Side-chain changes in a minibinder against a Rhizophagus DUF2470 protein

The target was a DUF2470 domain-containing protein from Rhizophagus.

Target sequence: MYSRKVNDPISPHSERLVSYMNTHPATILGYAKYYGETRSAVSARMVDIDSNGFVVEVEEENGSKSEVHIKFKIRLRSYEEVRPTLTRMAQEAEDALGLVKYICIIFINCYLY

Starting binder sequence: NPLSLSEEERKAENILVAKETLKELIKHLKERKLKLDEEALKAVREFLEAADRGDMEKMREKAIKVLVAVMKIIASLSQ

The predicted pose of the binder on its target:
């Protein structure tokens, strides 16, 4: 799917990064819902990461599982870029999902009475 | 038109929920340092004023302006 050949500064650390990120399951679900457009997902876990992006396994309410590939806007150049990038992406997902939620509630109450 | 008390109470509840939810949206924007432009801020004020007088038609009009502004903010997050 994506190239993770020699000189990928992040793929050698994937197992450790994934293990750490999966201690924050709400954050992983946010990535899936916002970047992966899997709004019906009820849980998610990260399964791989490299300089191009990361893969999340999502689970639907009925137990169906699928993989969602999320790309970074700009290929990461170093391991040190991972934490700031994932933090910024988590904040962006939380901001956008929250704003959508508020707007939906406002419109439901203005139009559906 | 024999509206039930539950119908009138339902309208009042809907107005209250919309008003309080808009306030939460503004709080969220401030906490995240996301800014509405002056046109959107005016729409927010007019929405809240309309809610205080029960003017649902005006609330609907201004909600659309707020939606457009919020969608622009969301689009800018992915830039």
């Amino acid at each position: 799917m994506y190239s993770r050949k020699v000189n990928d500064p992040i793929s050698p650390h994937s197992e450790r990064l994934v293990s750490y990120m999966n201690t924050h399951p709400a954050t992983i679900l946010g990535y899936a819902k916002y970047y992966g457009e899997t709004r019906s997902a009820v849980s998610a876990r990260m399964v791989d990461i490299d300089s191009n992006g990361f893969v999340v396994e999502v689970e639907e309410e009925n137990g169906s599982k699928s993989e969602v590939h999320i790309k970074f806007k700009i290929r990461l150049r170093s391991y040190e870029e991972v934490r700031p990038t994932l933090t910024r992406m988590a904040q962006e997902a939380e901001d956008a999902l929250g704003l959508v939620k508020y707007i939906c509630i406002i419109f439901i109450n203005c139009y559906l009475y | 038109n024999p509206l039930s008390l539950s119908e009138e109470e339902r309208k009042a509840e809907n107005i209250l929920v919309a008003k309080e939810t808009l306030k939460e949206l503004i709080k969220h924007l401030k906490e995240r340092k996301l800014k509405l432009d002056e046109e959107a801020l005016k729409a927010v004020r007019e929405f809240l004023e309309a809610a205080d007088r029960g003017d649902m038609e005006k609330m609907r009009e201004k909600a659309i302006k707020v939606l457009v502004a919020v969608m622009k903010i969301i689009a800018s997050l992915s830039q």

All structures and binding outcomes here were predicted by computer, not measured.

The first candidate carried V17M, in the binder's first helix, where Val17 lay against target Asn109. It was predicted to bind about as tightly as the starting design, which remained the incumbent. Methionine met the same asparagine, so its extra length apparently added little.

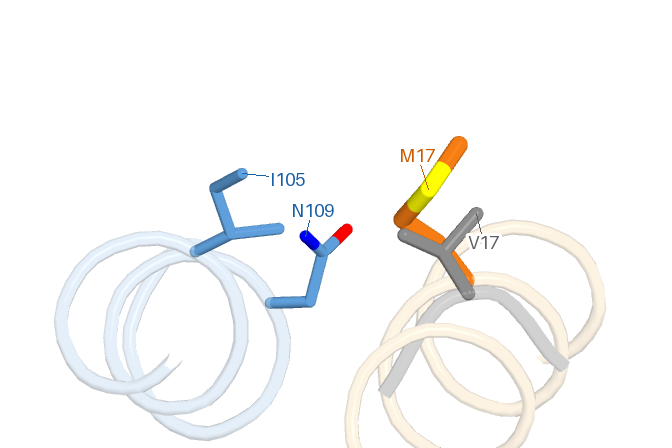
V17M beside target Ile105 and Asn109, with the old side chain gray, the new one orange and target residues blue. These views use one predicted model apiece and draw its polar contacts as dashes; the text counts only contacts that most of the models share.

E24V+H28Q altered two residues touching target Tyr102, with His28 also reaching target Leu99. Introducing the pair lowered predicted affinity. Both replacements still met Tyr102, but Gln28 lost Leu99 and the binder's third helix lost its packing against target Phe107, suggesting poorer hydrophobic burial.

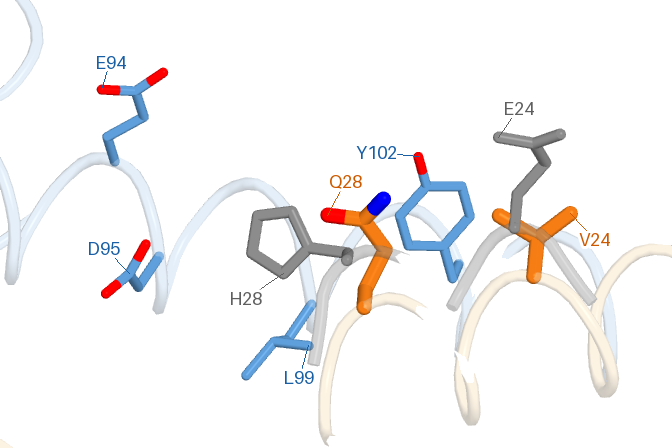
E24V+H28Q near target Asp95, Leu99 and Tyr102.

L34Y+I64F+L77I changed the binder's loop residue Leu34, against target Asp95, and its third-helix residues Ile64, against target Phe107, and Leu77, against target Glu92 and Ala96. The result was a predicted gain, and this candidate became the incumbent. Binder Tyr34 hydrogen-bonded to Asp95, while Ile77 added contact with Asp95 and a backbone hydrogen bond to the target's own Tyr34. Phe64 only grazed the target. The new hydrogen bonds plausibly helped, although no change was tested alone.

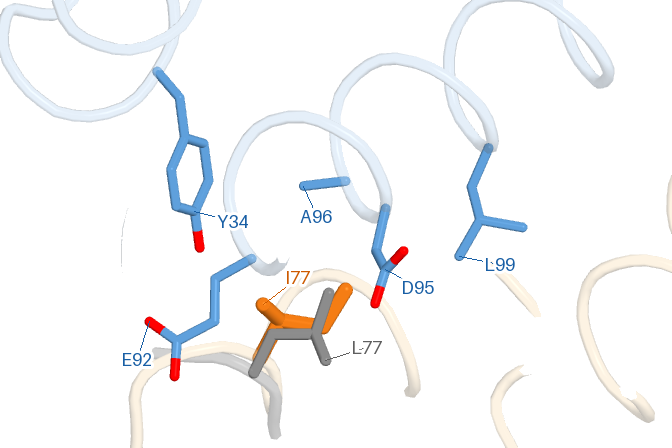
L77I among target Tyr34, Glu92, Asp95 and Ala96.

R32N+F47W replaced Arg32, which formed a salt bridge with target Asp95, and second-helix Phe47, which touched target Ile106 and Cys110. Predicted binding fell sharply, and the complex could not be modelled reliably. Neutral asparagine cannot form a salt bridge and tryptophan may have been too bulky, so either could have been responsible.

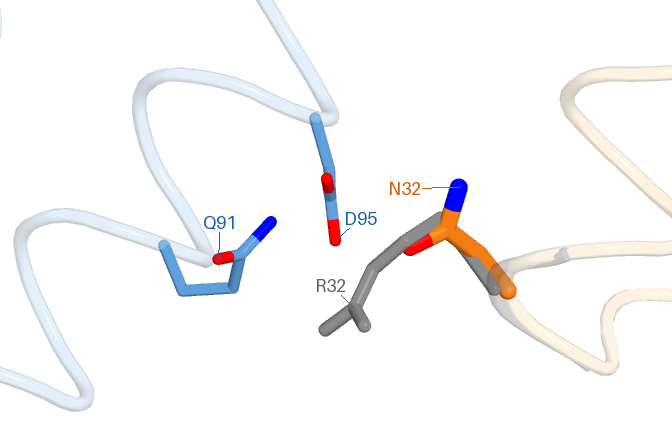
R32N beside target Gln91 and Asp95.

In T21L+M59I+Q79W, the original threonine sat among target Tyr102, Ile105 and Ile106, the methionine met target Cys110, and the terminal glutamine's backbone hydrogen-bonded to target Lys73. This candidate was predicted to bind far less tightly than the incumbent. No dependable arrangement emerged, leaving the cause unresolved.

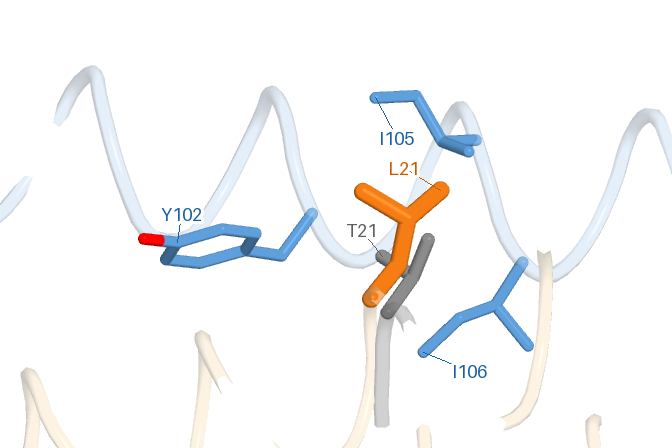
T21L laid onto the earlier design's pose, with target Tyr102, Ile105 and Ile106.

F64M exchanged the ring that grazed target Phe107 and Tyr111 for a flexible chain. The change left predicted affinity about level and was not kept. Met64 settled against Tyr111, suggesting that an aromatic ring was unnecessary here.

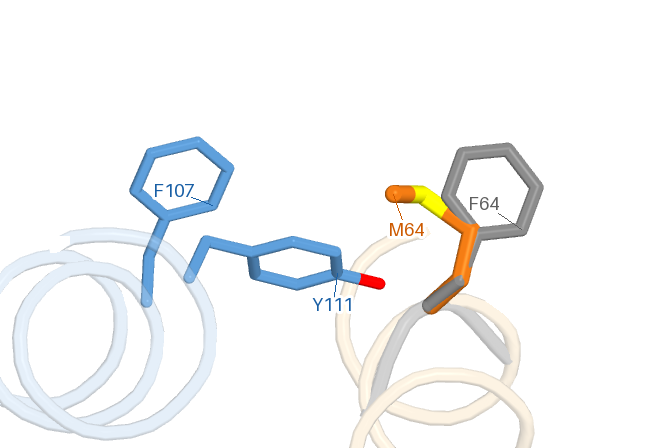
F64M beside target Phe107 and Tyr111.

V17E+L67F+S78N changed Val17, beside target Asn109; Leu67, against target Ile103 and Phe107; and Ser78, hydrogen-bonded to target Tyr34, Glu92 and Lys73. The computed result was a loss relative to the incumbent. Glu17 and Phe67 kept their partners, whereas Asn78 lost the serine's hydrogen bonds, a likely contributor.

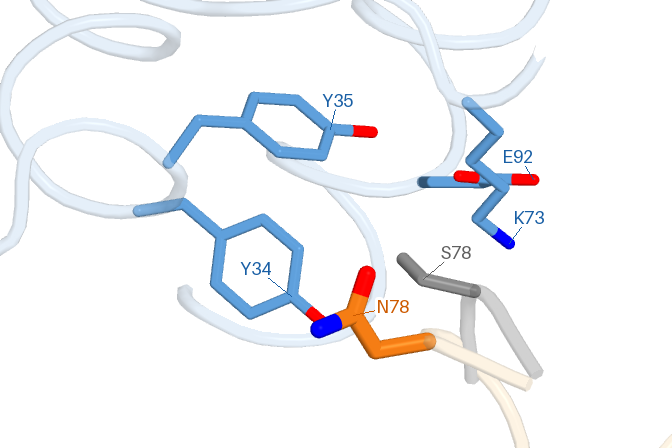
S78N near target Tyr34, Tyr35, Lys73 and Glu92.

R60L+I73V replaced Arg60, which hydrogen-bonded to target Cys110 and Tyr111, and Ile73, which skimmed target Leu99. Predicted binding hardly moved, and the incumbent stayed. Val73 remained peripheral, while Leu60 rested against target Phe107, Cys110 and Tyr111, perhaps offsetting the lost hydrogen bonds with nonpolar contact.

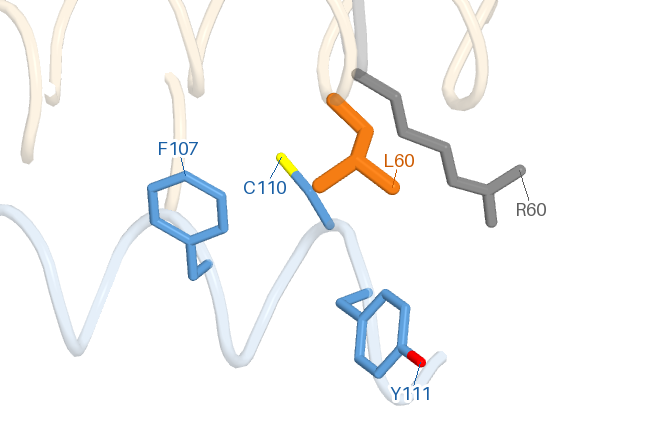
R60L beside target Phe107, Cys110 and Tyr111.

L25F+A63L+Q79E altered Leu25, against target Tyr102; Ala63, just within reach of target Ile106 and Phe107; and Gln79, bonded through its backbone to target Lys73. The candidate was predicted to bind less tightly than the incumbent. Glu79 kept that bond and both enlarged side chains gained contacts, but binder His28, Arg32 and Leu67 lost packing. The added bulk may have displaced useful neighbours.

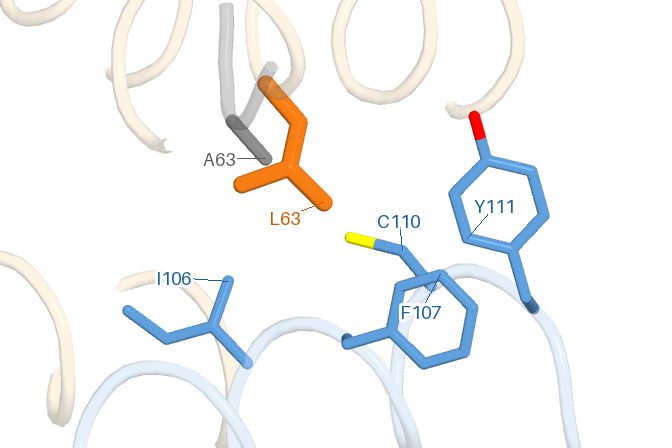
A63L among target Ile106, Phe107, Cys110 and Tyr111.

M59Q put an amide where methionine touched target Cys110. Introducing it roughly preserved predicted affinity, so the incumbent stood. Gln59 still met Cys110, suggesting that a polar chain of similar length could serve.

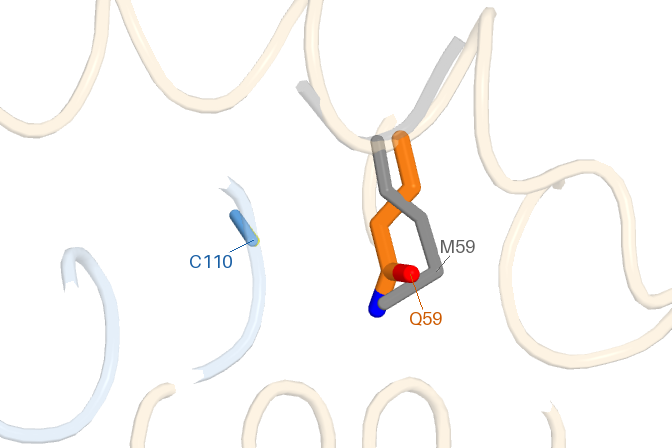
M59Q beside target Cys110.

S78A removed the hydroxyl that hydrogen-bonded to target Tyr34 and Glu92. The outcome was a loss in predicted binding. Ala78 merely brushed target Tyr34, and the backbone bond to target Lys73 also disappeared. This isolated change supported the inference that serine anchored the binder's tail.

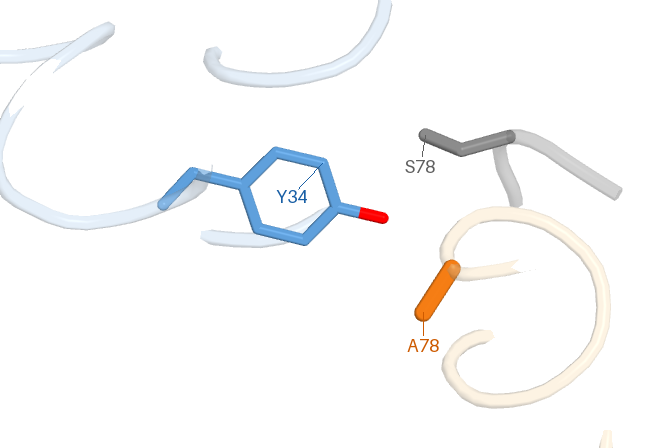
S78A near target Tyr34, with the old binder laid onto the new pose.

R10L+R32K+F47H changed Arg10, which grazed target Tyr113; Arg32, paired with target Asp95; and Phe47, against target Ile106 and Cys110. Predicted binding went down. Lys32 preserved the salt bridge, but Leu10 had no steady partner and His47 scarcely reached Cys110. Binder Met56 and Met59 also lost that cysteine, so the more polar histidine may have loosened a hydrophobic cluster.

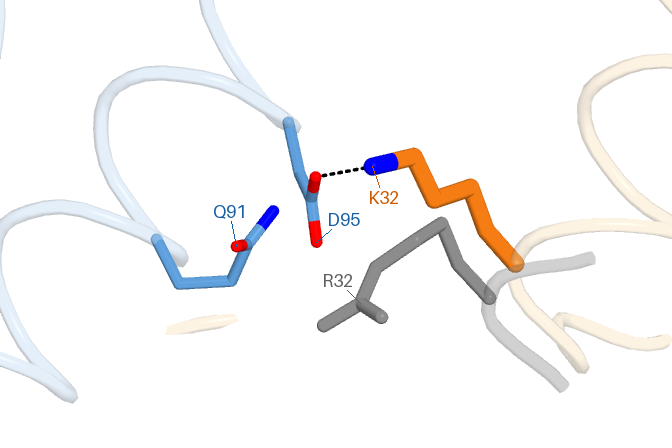
R32K beside target Gln91 and Asp95.

A18N+L25Y enlarged Ala18, lightly touching target Ile106, Asn109 and Cys110, and Leu25, against target Tyr102. This candidate was expected to bind far less tightly than the incumbent. Asn18 met target Ile105, and Tyr25 hydrogen-bonded to the backbone of target Glu94 and Asp95, but binder Asn14 and Val17 lost their packing. The new bonds apparently came at the cost of unseating the first helix.

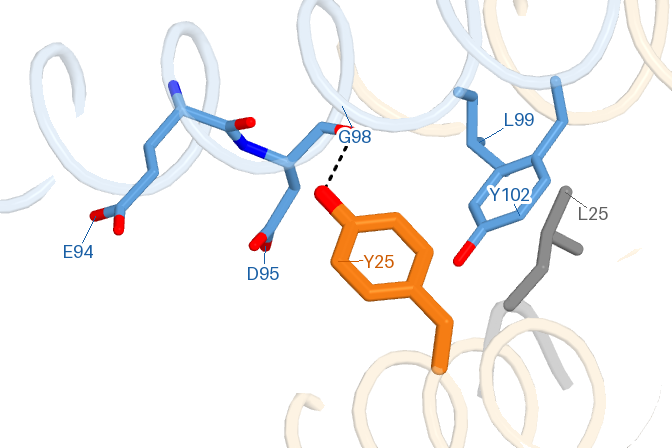
L25Y near target Glu94, Asp95, Leu99 and Tyr102, with the old binder laid onto the new pose.

M59Q+I74M repeated the change beside target Cys110 and replaced Ile74, which touched target Leu99. Together they greatly lowered predicted affinity. Met74 spread across target Ala96, Leu99, Val100 and Ile103, while Gln59 nearly lost Cys110. Since M59Q alone had been tolerated, the longer side chain at 74, or the combination, was probably responsible despite its added contacts.

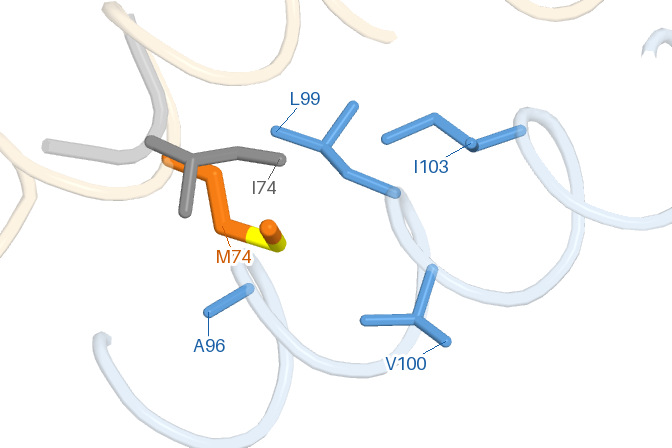
I74M among target Ala96, Leu99, Val100 and Ile103.

L67I moved the branch point of a side chain lying against target Ile103 and Phe107. The result was a predicted gain, giving a new incumbent. Ile67 kept both partners, and binder Ala63 and Phe64 engaged target Tyr111, although some packing on target Ile106 and Cys110 was lost. Isoleucine may have fitted better, but the contacts alone did not explain the gain, since M59Q had produced the same Tyr111 contacts without benefit.

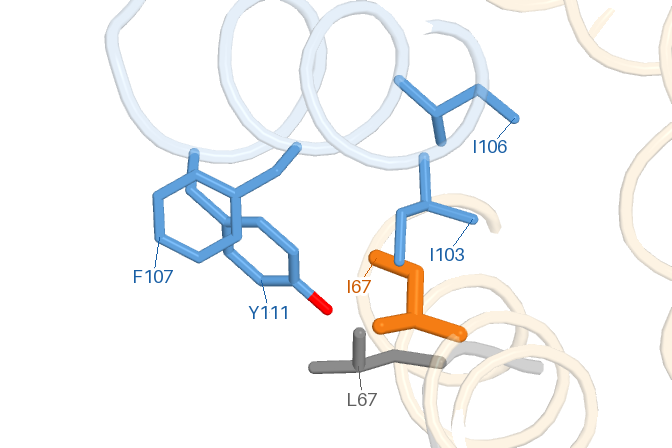
L67I near target Ile103, Ile106, Phe107 and Tyr111.

H28F+R60Q replaced His28, against target Leu99 and Tyr102, and Arg60, bonded to target Cys110 and Tyr111. Predicted binding went up, and both changes were carried forward. Phe28 kept its partners and added target Asp95, while Gln60 preserved the arginine's hydrogen bonds. A nonpolar ring plausibly suited the leucine and tyrosine better, though the two changes were not separated.

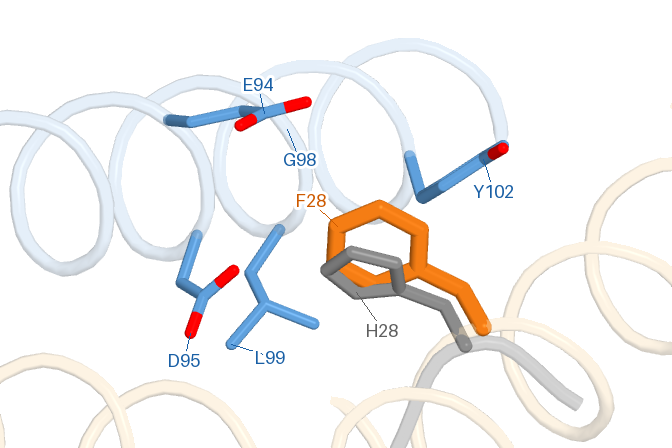
H28F near target Asp95, Leu99 and Tyr102.

A18S added a hydroxyl where alanine skimmed target Ile106, Asn109 and Cys110. The candidate was predicted to bind about as tightly as the incumbent and was not adopted. Ser18 made the same light contacts, probably because it was still small.

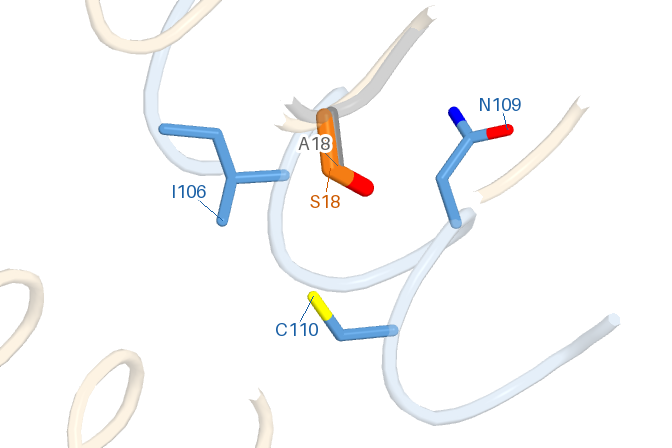
A18S beside target Ile106, Asn109 and Cys110.

N14Y+I67W+V70Y put aromatic rings in place of Asn14, against target Asn109 and Tyr113; Ile67, against target Ile103 and Phe107; and Val70, against target Leu99 and Ile103. Introducing them lowered predicted affinity severely. The binder could not be placed with confidence, so crowding was a plausible but unconfirmed explanation.

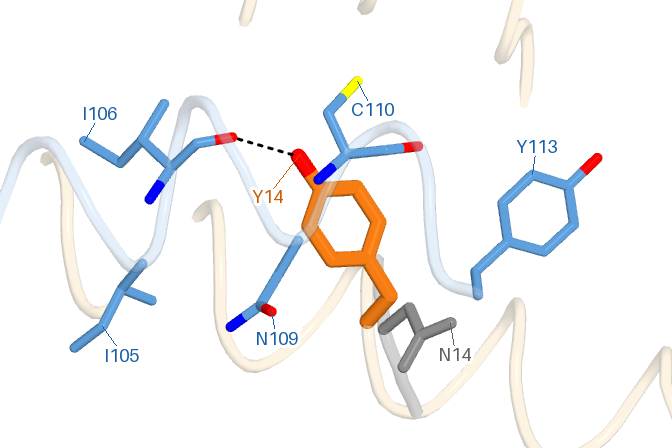
N14Y near target Asn109, Cys110 and Tyr113.

The best design therefore carried H28F+L34Y+R60Q+I64F+L67I+L77I. It was predicted to bind far better than the starting design, with a confidently modelled interface.

Final binder sequence: NPLSLSEEERKAENILVAKETLKELIKFLKERKYKLDEEALKAVREFLEAADRGDMEKMQEKAFKVIVAVMKIIASISQ

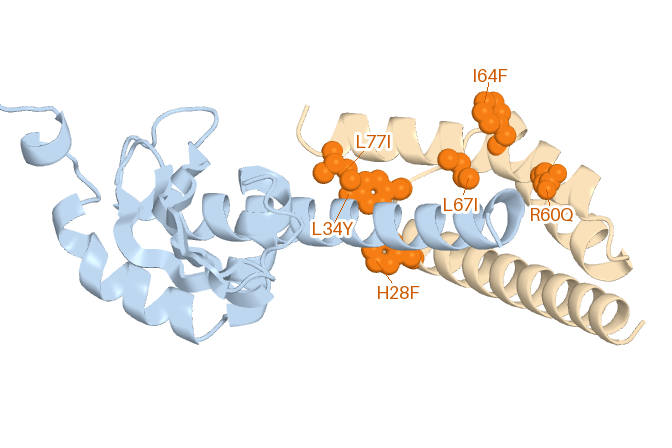
The final complex, with the target pale blue, the binder pale orange and side chains differing from the start as orange spheres.

The predictions favored a binder that covered the target's hydrophobic helical face, from Leu99 to Tyr111, with closely fitted side chains. On the binder's first helix these were Thr21, Leu22, Leu25 and an aromatic ring at 28; on its third, the compact, branched Ile67, Val70 and Ile74. Nonpolar binder Phe47 met target Cys110.

Polar contacts flanked this face. The favored binder offered target Asp95 a positive charge at 32 and a hydrogen-bonding tyrosine at 34, with Ile77 packed alongside. It kept Ser78 for target Tyr34, Lys73 and Glu92, and used Gln60 to bond to target Cys110 and Tyr111. Binder positions 17, 59, 60 and 64 tolerated some variety. The predictions argued against removing the hydroxyl at 78 and, less certainly because the changes came in groups, against added bulk at 18, 25, 63, 67, 70 or 74, a more polar residue at 47, or loss of the charge at 32.